# Designing a nanobody against a DUF2845 domain-containing protein

The target was a DUF2845 domain-containing protein from Pseudomonadaceae.

Target sequence: MSPRPLLLLLLLATGTSQAASLRCGSALVSTGSTTHEVRGKCGDPLSVTPLGERQVTDGYGYRQVEFVEEWAYGPWNGMLYFLTFRGGRLDQVDSKRAN

Starting nanobody, numbered sequentially along the chain: EVQLVESGGGLVQAGGSLRLSCAASGSISSIWVMGWYRQAPGKQRVVVASITDSGSIKYSNSVKGRFTISRDNAKNTVYLQMNSLKPEDTAVYYCWLLDYELNWYWGQGTQVTVSS

Here is the predicted structure of the unmutated complex.
């Protein structure tokens, strides 16, 4: 009787990027939030840096221009937050410790 | 080593004006943000204003329209013009900067007192 190897089922959590979010006091902003919503909840950023334009392809195959910009918030408790907006909607939040 | 030297604080009557200055010196990496915090007696520090090297400006709502922040990049100096001062503006005002390496430095503070 051959020993059957125990199949170790590695449950890989599907590696979809978790939606980014940022807590601003009691408010929360998430991926997809507009620049207007973020400013209303989190206030004015430290900086707004244009990162340029990129071409994207819409659902009909046409090229569209999408503006990309980065907003900075903080320092809050020694943390800085860098929000990337694509086409006026929050796409990514990066955090870095100051000092 | 970076040092921040504030000046321009003092006693002023309500409705008056003061201009704060803060010069950074020492082994300074490129300075990204310069700004001001204040701390009133018995309260936590709160943001007043900030300005980036490219000229992006932020004000707290309590000072918007009355205070003006500006910066001289060649002198590594930030200024705060404070107009229409109110007793609630009484606080210690701290200069700060954040460089592109994300080092964060604070000054010793300058007292601003607004009497009625």
């Amino acid at each position: 009787m051959s020993p059957r190897p125990l199949l170790l089922l590695l449950l890989l959590a599907t590696g979809t990027s978790q939606a980014a979010s940022l807590r601003c006091g009691s408010a929360l902003v998430s991926t997809g939030s507009t620049t207007h919503e973020v400013r209303g909840k989190c206030g004015d950023p430290l900086s707004v840096t244009p990162l340029g334009e990129r071409q994207v392809t819409d659902g009909y195959g046409y090229r569209q221009v999408e503006f990309v910009e980065e907003w900075a918030y903080g320092p809050w408790n020694g943390m800085l937050y860098f929000l990337t907006f694509r086409g006026g909607r929050l796409d990514q939040v990066d955090s870095k410790r100051a000092n | 080593e970076v040092q921040l030297v504030e000046s321009g604080g003092g006693l002023v009557q309500a409705g008056g004006s003061l201009r704060l200055s803060c010069a950074a010196s020492g082994s300074i990496s490129s300075i990204w943000v310069m700004g001001w915090y204040r701390q009133a007696p018995g309260k936590q520090r709160v943001v007043v204003a900030s300005i980036t090297d490219s000229g992006s400006i932020k004000y707290s709502n309590s000072v918007k329209g009355r205070f003006t922040i500006s910066r001289d990049n060649a002198k590594n100096t930030v200024y705060l013009q404070m107009n229409s001062l109110k007793p609630e503006d009484t606080a210690v005002y701290y200069c700060w900067l954040l460089d592109y390496e994300l080092n964060w430095y604070w000054g010793q503070g300058t007292q601003v007192t607004v009497s009625s």

All structures and binding effects here were computed rather than measured, and they may be mistaken.

## p.Met34Thr

The p.Met34Thr design scored below the starting nanobody, which remained the template. The binder's Met34, in CDR1, had no steady contact with the target, yet with threonine there the complex could not be placed reliably. Lost contacts cannot explain this. The position usually faces a nanobody's core, so a shorter, branched side chain may have disturbed the support beneath the loops.

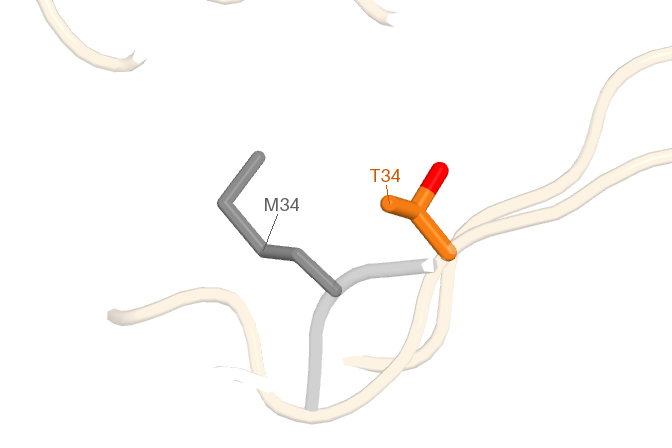
The p.Met34Thr site, with the old side chain gray and the new one orange; target residues, blue in these close-ups, are too distant to appear. In every panel, a dashed line is a polar contact in that particular model; only those that persist from model to model count as bonds in the text.

## p.Lys58Tyr

The mutation p.Lys58Tyr was predicted to be very helpful, and this design became the template. In CDR2, lysine had only rested against the target's Asp44. Tyrosine hydrogen-bonded to Asp44 and packed against it, Pro45 and Val48, its broad ring probably suiting this partly nonpolar patch.

The whole binder also shifted. Its Val47 met the target's Asp44 and Leu46, and its Ser50 hydrogen-bonded to the Leu46 backbone. Meanwhile, binder residues Trp32 and Trp104 left the target's Ala72 and Ala98, respectively. The benefit may therefore have come partly from the new seating.

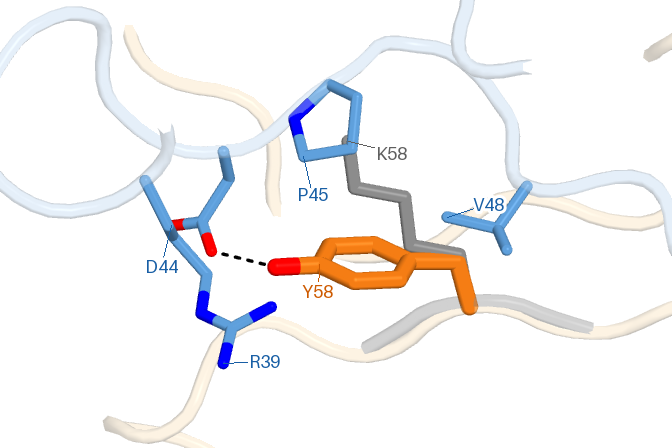
The p.Lys58Tyr site beside target Arg39, Asp44, Pro45 and Val48, with the old binder laid onto the new pose.

## p.Tyr58Ser

With p.Tyr58Ser, the design fell far below the template. Serine still touched the target's Asp44 and hydrogen-bonded to its backbone, but no longer reached Pro45 or Val48. The pose moved, taking binder Val47 off target Asp44 and Leu46, and binder Trp32 off target Phe82. New contacts by three binder tryptophans did not compensate. A hydroxyl alone was apparently no substitute for tyrosine's bulk.

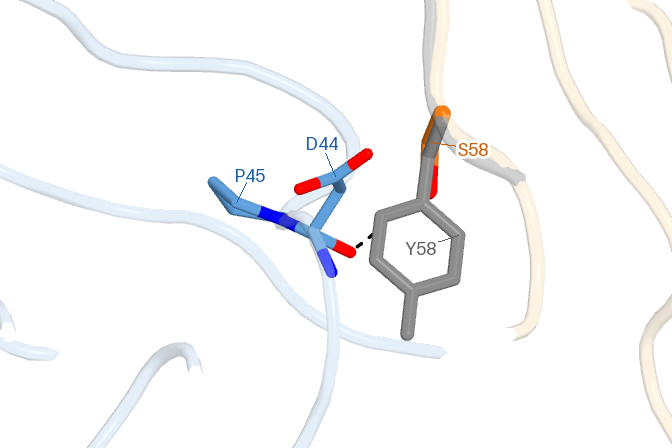
The p.Tyr58Ser site beside target Asp44 and Pro45, with the old binder laid onto the new pose.

## p.Ser50Asn

The prediction for p.Ser50Asn was that it would be very harmful. In the template, this CDR2 serine hydrogen-bonded to the backbone of the target's Leu46; with asparagine, no dependable pose emerged. An amide can also form hydrogen bonds, but it is larger and may not have fitted so close to the target's main chain.

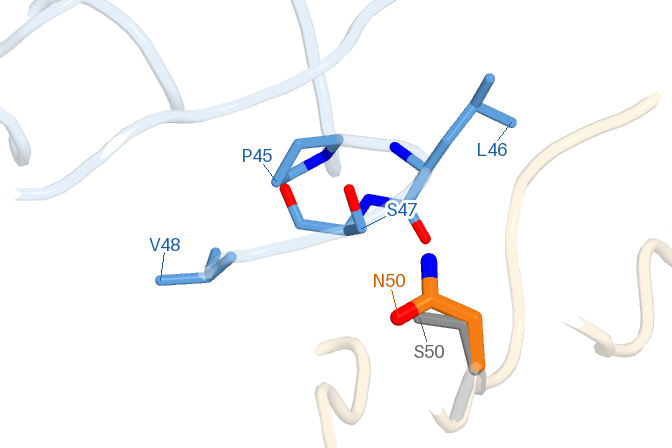
The p.Ser50Asn variant laid onto the template's pose, near target Pro45, Leu46, Ser47 and Val48.

## p.Ser50Arg

The p.Ser50Arg design scored far below the template. A long, charged side chain replaced the small hydroxyl that had bonded to the target's Leu46 backbone, and the binder's placement became uncertain. Arginine needs room, plus water or a partner for its charge, and this spot may have offered neither.

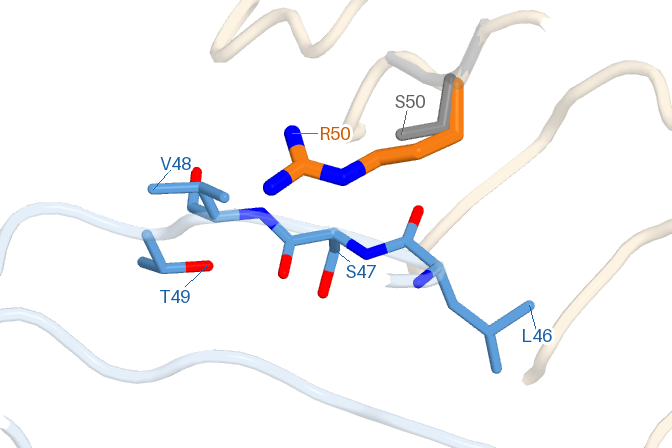
The p.Ser50Arg variant laid onto the template's pose, near target Leu46, Ser47, Val48 and Thr49.

## p.Trp32Arg

Introducing p.Trp32Arg lifted the design above the template, and it became the new template, carrying Tyr58 forward with Arg32. The CDR1 tryptophan had packed against the target's Phe82. Arginine kept that contact and added a salt bridge to the target's Glu70. Its aliphatic stem and flat, positive tip can lie against an aromatic ring while pairing with a nearby acid, which plausibly explains the gain.

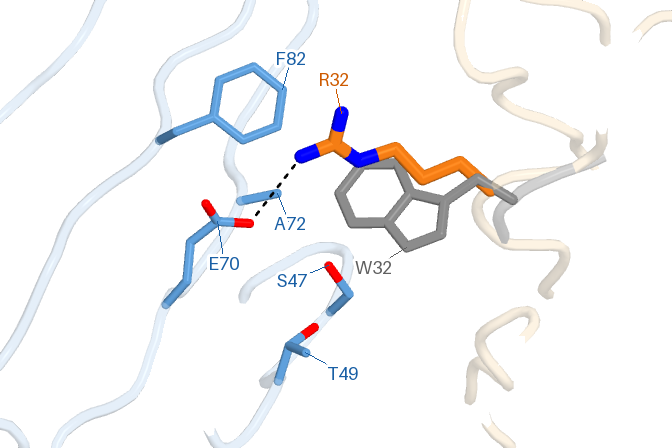
The p.Trp32Arg site with target Ser47, Thr49, Glu70, Ala72 and Phe82.

## p.Leu102Gln

The mutation p.Leu102Gln was predicted to be harmful. This CDR3 leucine had packed against the target's Leu80 and Lys96 and formed a backbone-to-backbone hydrogen bond with Asn99. Glutamine touched Phe82 and Lys96, but gave up both Leu80 and that bond.

Its neighbours adjusted too: binder Leu98 moved from target Leu80 to Phe82, and binder Glu101 lost a backbone hydrogen bond to Asn99 while Trp104 gained one. Farther away, binder Tyr37 left target Leu46. A polar amide was probably a poor match for the greasy surface around Leu80.

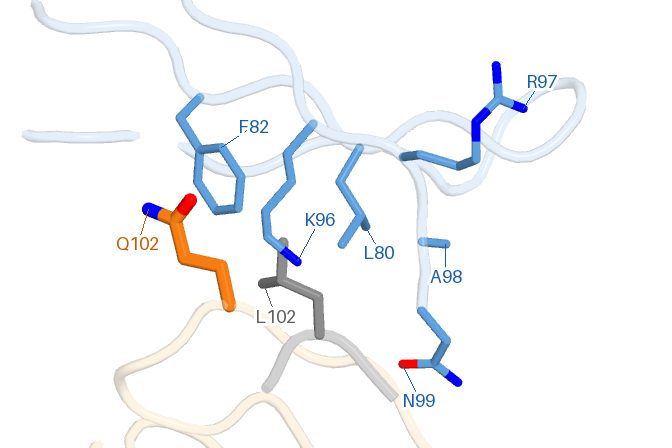
The p.Leu102Gln site with target Leu80, Phe82, Lys96 and Asn99.

## p.Tyr58Gly

The design carrying p.Tyr58Gly scored below the template. In this template, Tyr58 hydrogen-bonded to the target's Arg39 and Asp44 and packed against Asp44, Pro45 and Val48. Glycine held no steady contact, and a new one between binder Val33 and target Ser47 did not make up the loss. The contacts do not explain why the drop was milder than with serine, although the two were tested on different templates.

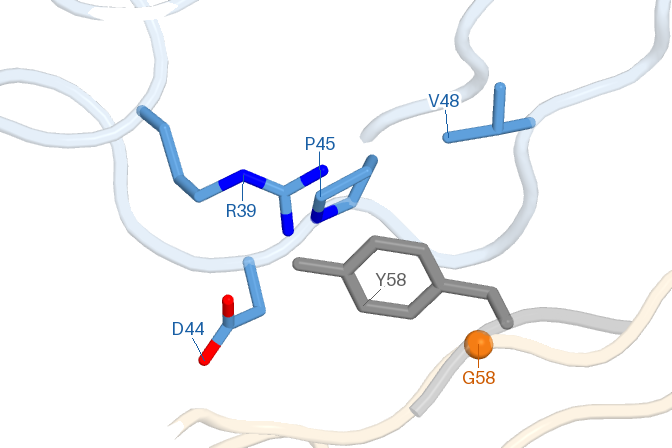
The p.Tyr58Gly site with target Arg39, Asp44, Pro45 and Val48.

## p.Leu102Met

The mutation p.Leu102Met was predicted to be harmless, scoring about level with the template, so leucine stayed. Methionine preserved the packing against the target's Leu80 and Lys96 and the backbone bond to Asn99, and it also reached Phe82. Unlike glutamine, it is nonpolar, which may be why the arrangement held. The extra contact brought no clear benefit.

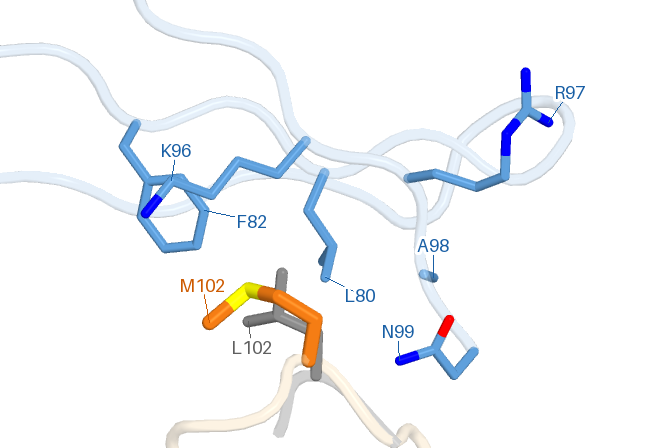
The p.Leu102Met site with target Leu80, Phe82, Lys96 and Asn99.

## p.Ser50Tyr

Making p.Ser50Tyr put the design far below the template. Serine's hydrogen bond to the target's Leu46 backbone gave way to a complex with no trustworthy arrangement. Tyrosine also has a hydroxyl, but carries it at the far end of a rigid ring, probably well beyond where that bond could form.

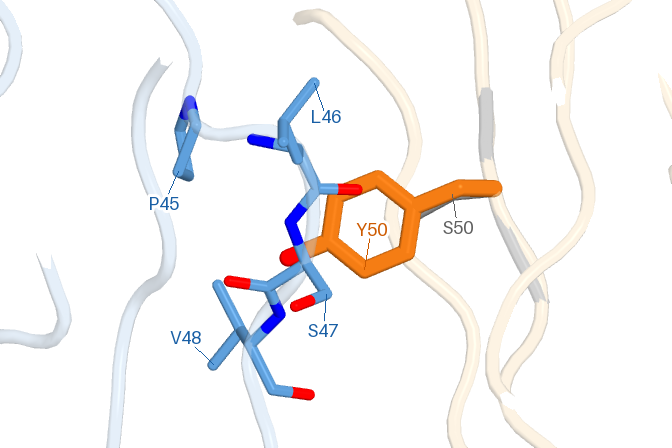
The p.Ser50Tyr variant laid onto the template's pose, near target Pro45, Leu46, Ser47 and Val48.

## p.Tyr58Leu

The p.Tyr58Leu design scored about the same as the template, and tyrosine was retained. Leucine packed only against the target's Pro45, giving up the hydrogen bonds to Arg39 and Asp44 and the packing on Asp44 and Val48. Elsewhere, the backbone of binder Tyr59 bonded to target Arg39 and binder Val33 met target Ser47, while binder Val47 left Pro45.

Tyrosine's hydrogen bonds thus seemed replaceable. Tyrosine and leucine both covered Pro45, whereas lysine, serine and glycine did not, suggesting that nonpolar bulk there mattered more.

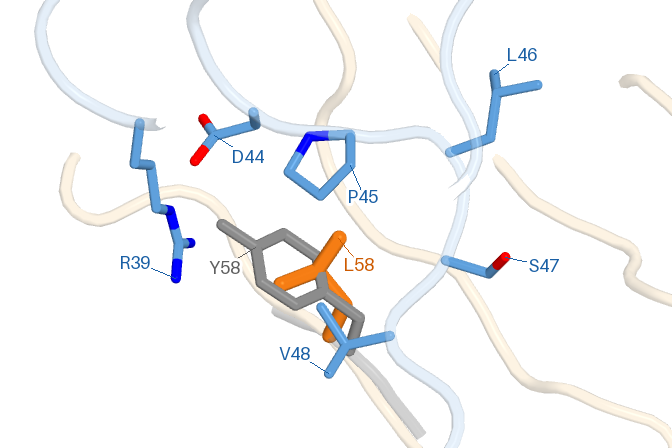
The p.Tyr58Leu site with target Arg39, Asp44, Pro45 and Val48.

## p.Ser50Met

The mutation p.Ser50Met was predicted to be very harmful. Methionine lacks the hydroxyl with which serine bonded to the target's Leu46 backbone, and the binder found no convincing position. Even a flexible, uncharged side chain was not accommodated, consistent with too little space.

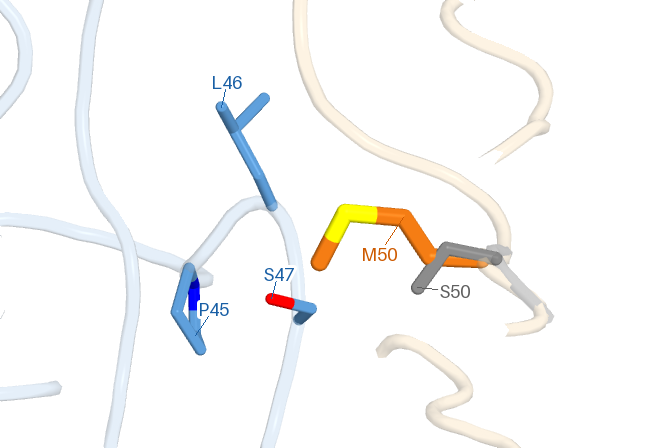
The p.Ser50Met variant laid onto the template's pose, near target Pro45, Leu46 and Ser47.

## p.Ser56Tyr

With p.Ser56Tyr, the predicted effect was neutral, and the template was unchanged. This CDR2 serine had only grazed the target's Val48, Thr49 and Pro50. Tyrosine packed against Pro50, a common pairing of rings, but the position probably lay too near the rim of the interface for that to matter much.

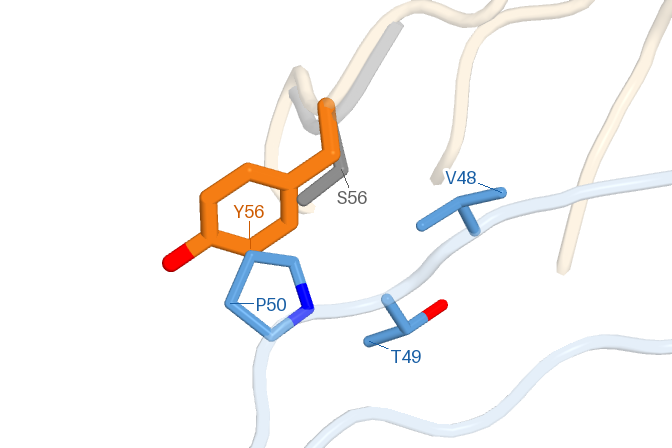
The p.Ser56Tyr site with target Val48, Thr49 and Pro50.

## p.Leu102Phe

The p.Leu102Phe design came out roughly even with the template and was not carried forward. Phenylalanine kept leucine's contacts with the target's Leu80, Lys96 and Asn99 and added Phe82, while binder Asn103 gained a hydrogen bond to Asn99. As with methionine, more contacts did not improve the prediction. The site appeared to want a nonpolar side chain without being particular about shape.

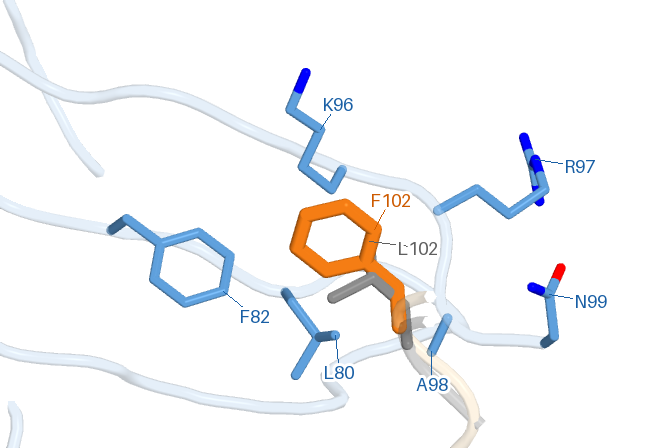
The p.Leu102Phe site with target Leu80, Phe82, Lys96 and Asn99.

## p.Glu101Gln

The mutation p.Glu101Gln was predicted to be harmless but no improvement, so glutamate stayed. Both versions of this CDR3 residue made a backbone hydrogen bond with the target's Asn99, and the only addition was binder Val33 touching target Ser47. The negative charge seemed to contribute little to this contact.

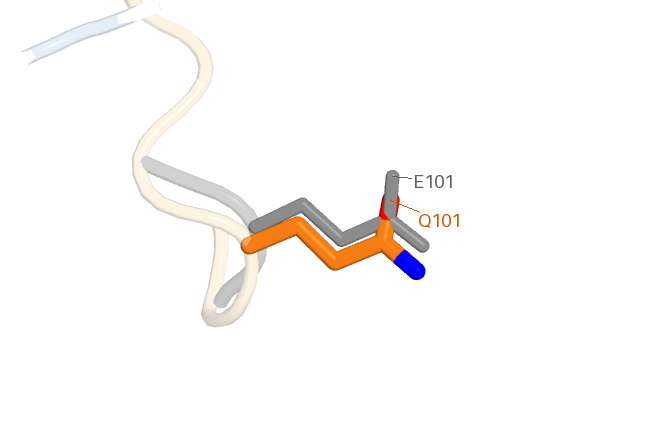
The p.Glu101Gln site, with no target residue near enough to be drawn.

## p.Ser50Leu

The p.Ser50Leu design scored far below the template. Leucine could not reproduce serine's hydrogen bond to the target's Leu46 backbone, and again no reliable complex was obtained. Polar, charged, aromatic and aliphatic replacements had all fared alike, and all were larger than serine. Crowding was the simplest inference, though its effect could not be separated from loss of the bond.

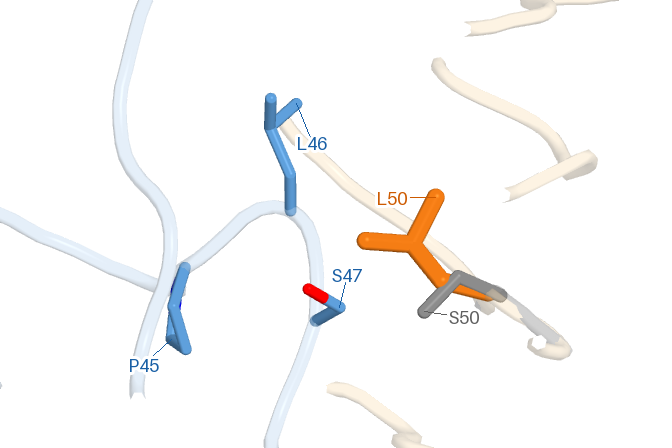
The p.Ser50Leu variant laid onto the template's pose, near target Pro45, Leu46 and Ser47.

## p.Trp32Arg/p.Lys58Tyr

The best design overall combined p.Trp32Arg/p.Lys58Tyr. It scored far above the starting nanobody, and its interface was modelled with confidence.

Final sequence: EVQLVESGGGLVQAGGSLRLSCAASGSISSIRVMGWYRQAPGKQRVVVASITDSGSIYYSNSVKGRFTISRDNAKNTVYLQMNSLKPEDTAVYYCWLLDYELNWYWGQGTQVTVSS

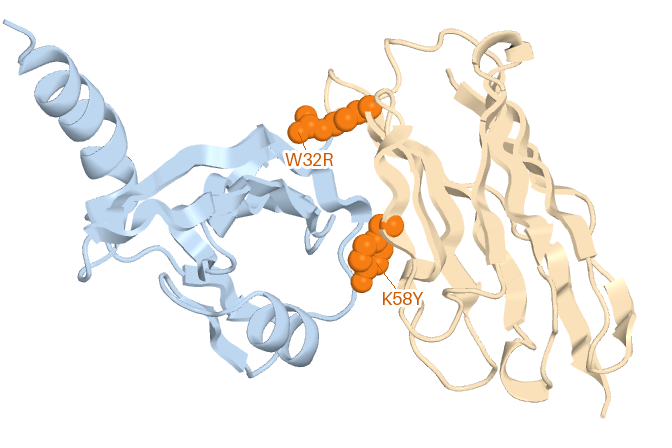
The whole final complex, with the target pale blue, the binder pale orange and the side chains of Arg32 and Tyr58 as orange spheres.

## What this target wants from a binder

The predictions favored a close fit along the target's Asp44 to Val48 stretch. Binder position 58 needed a sizeable side chain able to cover Pro45, with tyrosine and leucine performing similarly. Position 50 favored serine, bonded to the Leu46 backbone. The binder's Tyr37, Val47, Trp96 and Trp104 also packed around Leu46, although they were never mutated.

At position 32, arginine was preferred to tryptophan, reaching the target's Glu70 while still touching Phe82. Position 102 favored leucine, methionine or phenylalanine against the target's Leu80 and Lys96. Nearby, binder Leu98 also packed on Leu80, and binder residues 101, 102 and 104 formed backbone hydrogen bonds with target Asn99.

The predictions argued against larger residues at binder position 50, very small ones at 58, polar glutamine at 102 and threonine in place of Met34. Extra bulk at 56 or 102, or removal of the charge at 101, was tolerated but brought no expected gain in binding.